Mutating a nanobody against a Salinimicrobium DUF1735 protein

The target is a DUF1735 domain-containing protein from Salinimicrobium.

Target sequence: MNCMNMPPTKYLFKIAFLLLLVSLTSCVKDVDLNQAEEIVIPPTAAIDLIYFDLTSDEFILGPGGNLRAVDESRLDFLDDDYIQTGLMRADFNFRFINSFENAFKINILFRSPTNAIRYQIPIEIPAGSMEAPAVIDYTEIVDNSQIDKIRKSIKVSIDIDMLEDPVVTEGSLQLKSKGTYYFEFK

Starting nanobody, numbered sequentially rather than by an antibody scheme: DVQLVESGGGLVQPGGSLRLSCAASGRTISDASMGWFRQAPGKEREFVVAITWNGMKADAVSLEGRFTISRDNAKNTVYLQINSLRPEDTAVYYCASNEDQTTWYLLKEDYYDYWGQGTLVTVSS

Every structure and binding outcome here is a prediction drawn from a modeled interface, not a measurement.

1. Leu107Tyr changes a leucine in the binder's CDR3 that rests against target Pro126 and Ala134. Relative to the parent sequence, here the starting nanobody, it makes the predicted interaction far weaker. The mutant has no reliable modeled placement, so its contacts are unknown. Tyrosine's ring may be too bulky for this small nonpolar patch.

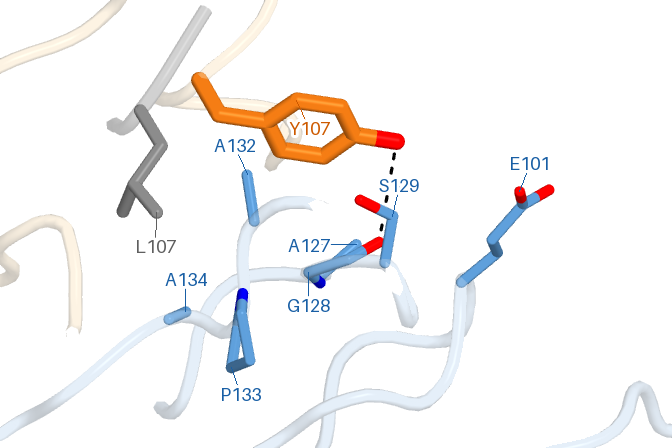
Leu107Tyr near target Ala127, Pro133 and Ala134, with the old side chain gray, the new one orange and target residues blue. The close-ups each come from a single predicted structure, whose polar contacts are dashed; a bond that most other predictions lack is treated as absent in the text.

2. Ala58His and Asp59Asn alter CDR2, where Ala58 grazes target Val135 and Ile136, and Asp59 shares a backbone hydrogen bond with Val135. Benchmarked against the parent sequence, the mutant ranks far lower for predicted binding. No dependable complex emerges. Histidine might crowd the target strand, but the two mutations' effects cannot be separated.

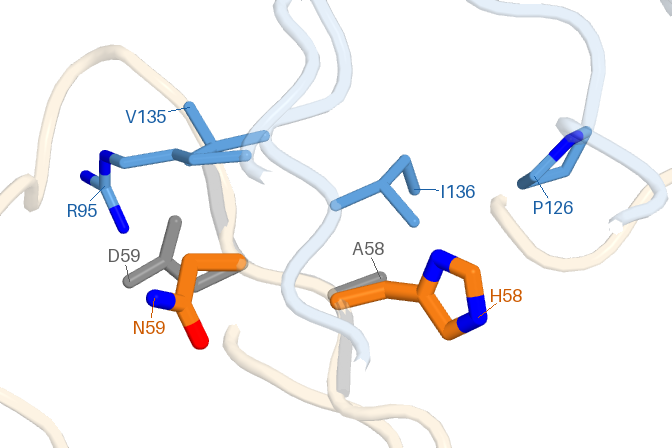
Ala58His and Asp59Asn overlaid on the parent pose, near target Val135 and Ile136.

3. Thr103Glu and Tyr105Asp add acids to CDR3. Binder Thr103 brushes target Glu124 and Pro126, while Tyr105 lies against target Glu164 and hydrogen-bonds to it. Once both are introduced, the nanobody is expected to become a far weaker binder. Its position is uncertain, though repulsion from the target's glutamates and loss of the tyrosine contact are plausible causes.

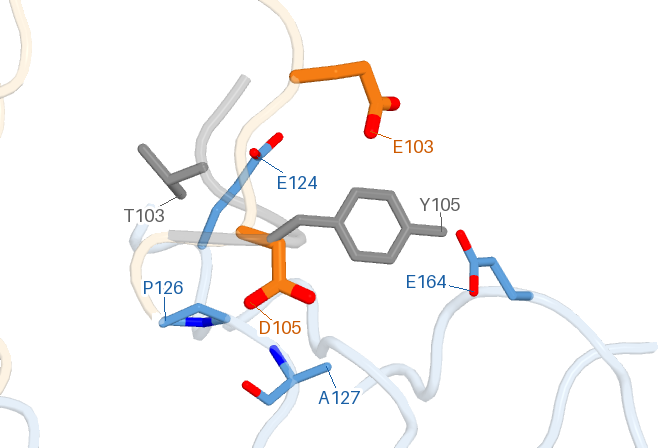
Thr103Glu and Tyr105Asp overlaid on the parent pose, near target Glu124 and Glu164.

4. Lys57Leu changes a CDR2 residue whose backbone pairs with target Asp137, and Leu107Gly removes the side chain covering target Pro126 and Ala134. Against the target, the pair makes for a far worse predicted binder. The model finds no convincing fit. Lost nonpolar contact, a floppier CDR3 or less positive charge near Asp137 could each contribute.

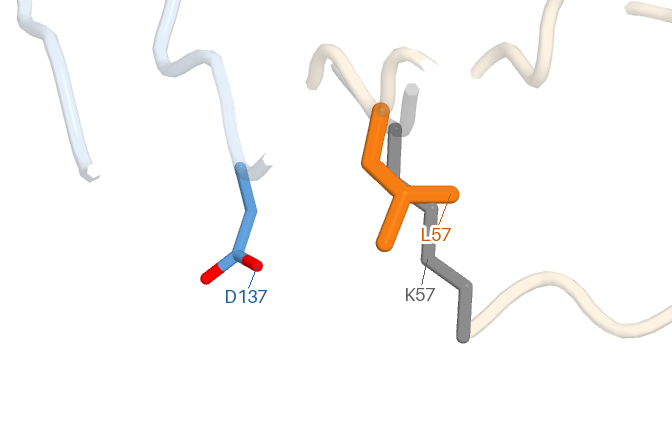
Lys57Leu overlaid on the parent pose, beside target Asp137.

5. Ala58Pro and Asp59Tyr replace the alanine that skims target Val135 and Ile136 and the aspartate whose backbone bonds to Val135. Relative to the parent sequence, they make the computed interaction far weaker. The new contacts cannot be assigned. Proline lacks an amide hydrogen and restricts the backbone, so it may disturb pairing with the target strand.

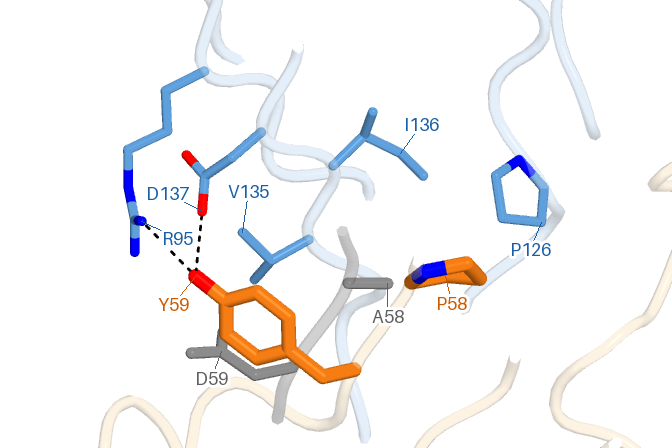
Ala58Pro and Asp59Tyr near target Val135, Ile136 and Asp137.

6. Thr103Ser removes a methyl group from a CDR3 residue in faint contact with target Glu124 and Pro126. Benchmarked against the parent sequence, this mutant ranks far lower for predicted binding. It has no trustworthy placement, and the old contacts do not explain so large a loss. Threonine's branching may help shape the loop.

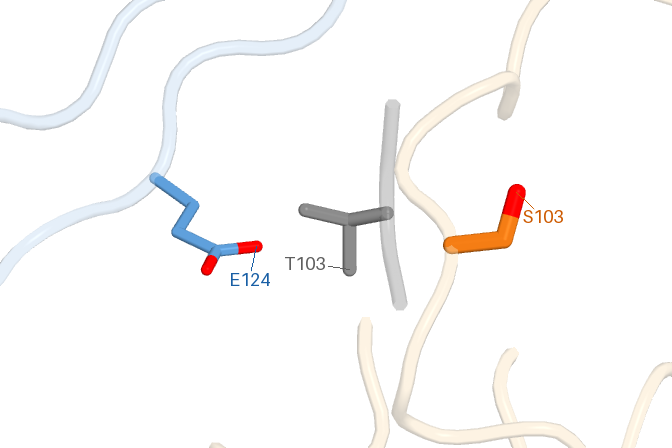
Thr103Ser overlaid on the parent pose, beside target Glu124.

7. Thr103Asp and Leu107Thr change the threonine near target Glu124 and the leucine on target Pro126 and Ala134. With both introduced, the nanobody becomes a far weaker binder in the model. No clear binding arrangement appears. Aspartate could repel Glu124, while a shorter, more polar residue at 107 probably covers the nonpolar patch poorly.

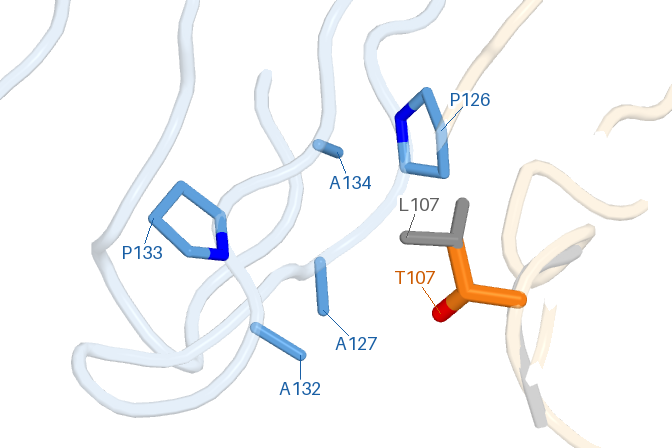
Leu107Thr overlaid on the parent pose, near target Pro126 and Ala134.

8. Thr28Ser and Trp104Arg are made in the still unchanged starting sequence. Thr28, in CDR1, has no lasting target contact. Trp104, in CDR3, lies against target Ala103, Leu163 and Glu164, hydrogen-bonds to Glu124 and pairs backbones with Ala127. Against the target, these mutations make for a far better predicted binder, and both enter the parent sequence. Arg104 keeps the Ala103, Leu163 and Ala127 contacts and forms a salt bridge with Glu124, which also gains a hydrogen bond from binder Thr102. Ser28 remains unengaged. Neither mutation is tested alone, but arginine plausibly suits this site, offering a hydrocarbon stem for packing and a positive tip for the acids.

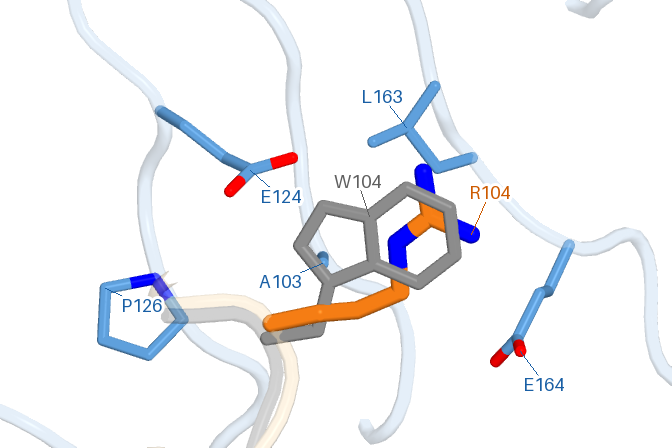
Trp104Arg among target Ala103, Glu124, Leu163 and Glu164.

9. Thr103Val and Leu107Lys act on the new parent sequence, where Thr103 hydrogen-bonds with target Glu124 through both backbone and side chain, and Leu107 still covers target Pro126 and Ala134. Relative to that parent, they make the predicted interaction far weaker. The complex cannot be modeled reliably. Valine keeps threonine's shape but lacks its hydroxyl, and lysine brings charge to a nonpolar patch, so either could be costly.

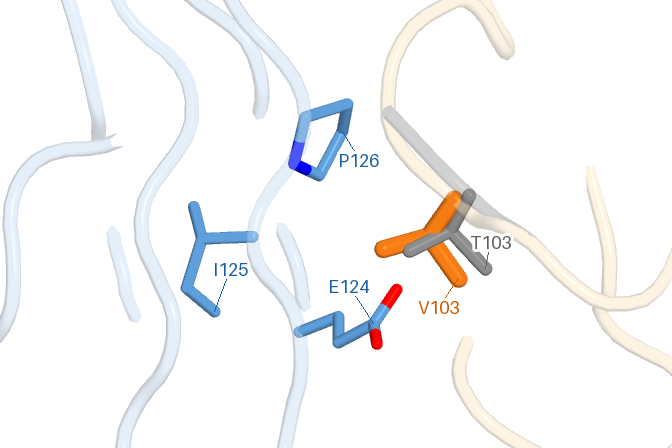
Thr103Val near target Glu124, Ile125 and Pro126.

10. Lys57Met and Leu107Asp replace the lysine whose backbone bonds to target Asp137 and the leucine against target Pro126 and Ala134. Benchmarked against the parent sequence, the mutant ranks far lower for computed binding. Its placement is unresolved. Burying aspartate is probably unfavorable, in keeping with a preference for leucine here, although Lys57Met may also contribute.

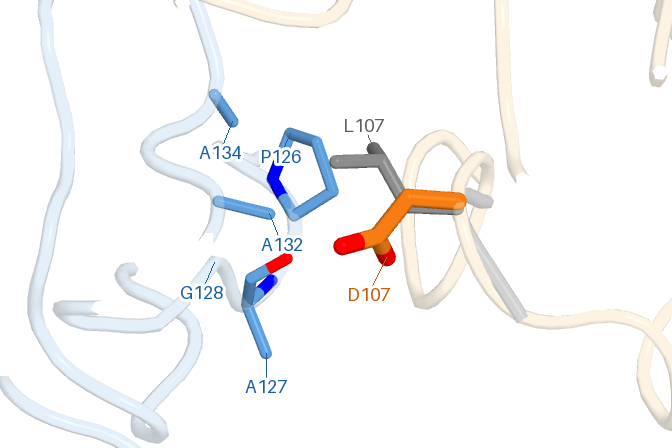
Leu107Asp overlaid on the parent pose, near target Pro126 and Ala134.

11. Asn54Ile and Lys57Trp make CDR2 more hydrophobic. Asn54 only brushes target Tyr138, and Lys57 pairs backbones with target Asp137. Once both are introduced, the nanobody is predicted to become a far weaker binder. Yet Ile54 settles against Tyr138, Trp57 keeps the backbone bond and leans on Asp137, and binder Ala58 gains packing with target Ile136. These added contacts do not explain the loss. Perhaps trading a positive charge for a bulky ring beside Asp137 costs more than they return.

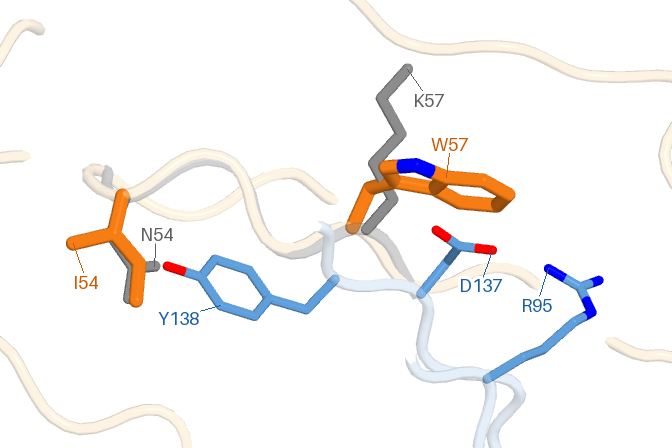
Asn54Ile and Lys57Trp near target Arg95, Asp137 and Tyr138.

12. Thr102Ser trims a CDR3 residue that hydrogen-bonds to target Glu124. Against the target, it makes for a better predicted binder and joins the parent sequence. Ser102 keeps the hydrogen bond, and binder Asp59 now also nestles against target Val135. The methyl group seems dispensable here, and removing it may let the loops seat more comfortably.

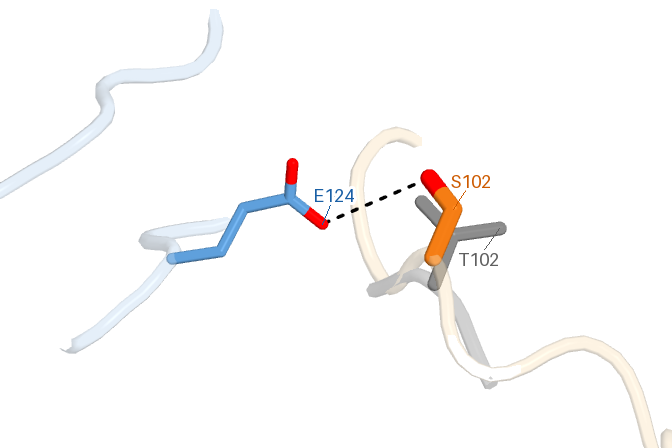
Thr102Ser beside target Glu124.

13. Met56Leu changes the CDR2 side chain lying on target Ile136 and Tyr138. Relative to the parent sequence, it makes the modeled interaction weaker. Leu56 touches the same residues, but binder Asp59 loses its packing on target Val135, and both Ser102 and the Arg104 backbone lose hydrogen bonds to target Glu124. Branched leucine may fit less readily than flexible methionine, shifting the wider interface.

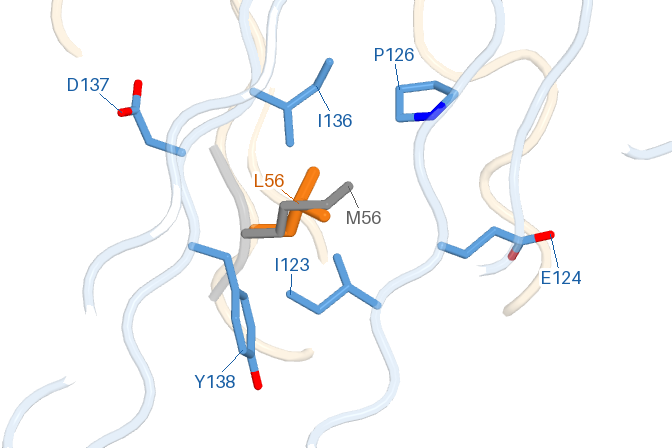
Met56Leu near target Glu124, Ile136 and Tyr138.

14. Arg104Phe and Leu106Gly alter CDR3. In the current parent sequence, Arg104 rests on target Ala103 and Leu163, bonds through its backbone to Glu124 and Ala127, and now forms its salt bridge with Glu164. Leu106 sits on target Pro126. Benchmarked against this parent, the mutant ranks far lower for predicted binding. No credible complex forms, possibly because phenylalanine cannot make a salt bridge and glycine has no side chain to cover Pro126.

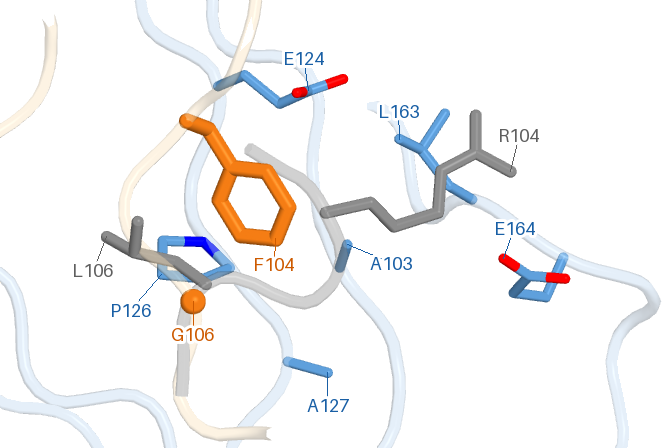
Arg104Phe and Leu106Gly overlaid on the parent pose, near target Pro126, Leu163 and Glu164.

15. Gly55Ile and Asp59Tyr enlarge two CDR2 residues. Gly55 grazes target Asp137 and Tyr138, while Asp59 lies against target Val135 and bonds to its backbone. With both introduced, the nanobody is predicted to bind about as tightly as before, and the parent sequence stays unchanged. Ile55 remains in marginal contact, Tyr59 keeps the backbone bond but loses the packing, and binder Glu64 gains a salt bridge with target Arg95. Gains and losses may cancel. This tolerance points toward proline as the problem in mutant 5, although the parent and partner mutation differ.

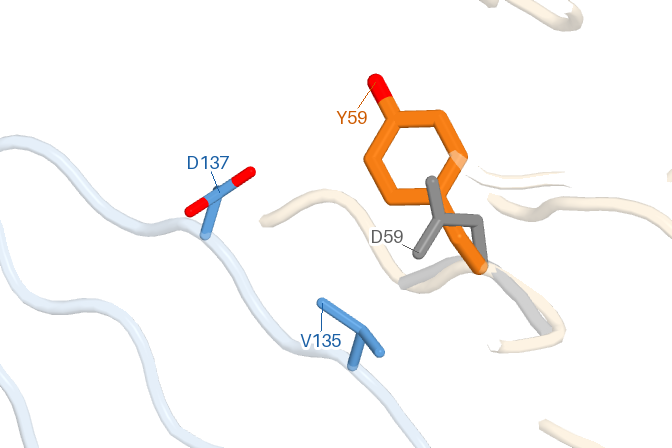
Asp59Tyr near target Val135 and Asp137.

The best design is mutant 12, which carries Thr28Ser, Thr102Ser and Trp104Arg. Its interface is modeled with confidence, and its predicted binding is far better than the starting nanobody's.

Final sequence: DVQLVESGGGLVQPGGSLRLSCAASGRSISDASMGWFRQAPGKEREFVVAITWNGMKADAVSLEGRFTISRDNAKNTVYLQINSLRPEDTAVYYCASNEDQSTRYLLKEDYYDYWGQGTLVTVSS

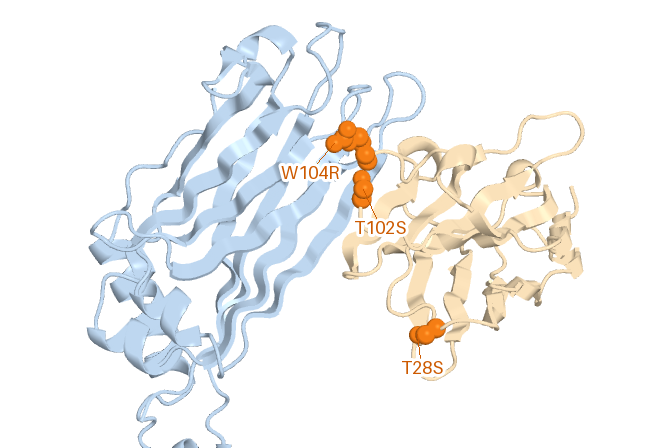
The whole final complex, with the target pale blue, the binder pale orange and the side chains of Thr28Ser, Thr102Ser and Trp104Arg as orange spheres.

The predictions favor a binder that pairs its backbone with the target's, using positions 57, 59 and 61 to meet target Asp137, Val135 and Pro133. Nonpolar side chains support this pairing: framework Val61 lies on target Pro133 and Val135, and position 56, where methionine is preferred to leucine, lies on target Ile136 and Tyr138.

In CDR3, they favor hydrogen-bond donors and positive charge facing target Glu124 and Glu164. That means a small serine at 102, threonine at 103, tyrosine at 105 and arginine at 104, which also reaches target Ala103 and Leu163. Leucines at 106 and 107 supply hydrophobic cover for the target's Pro126 and Ala134 patch.

The predictions argue against replacing binder Thr103 or Leu107. On the less direct evidence of paired mutations, they also disfavor acids facing the target's glutamates, hydrophobic replacements for Lys57, histidine or proline at 58, and giving up Arg104 together with Leu106.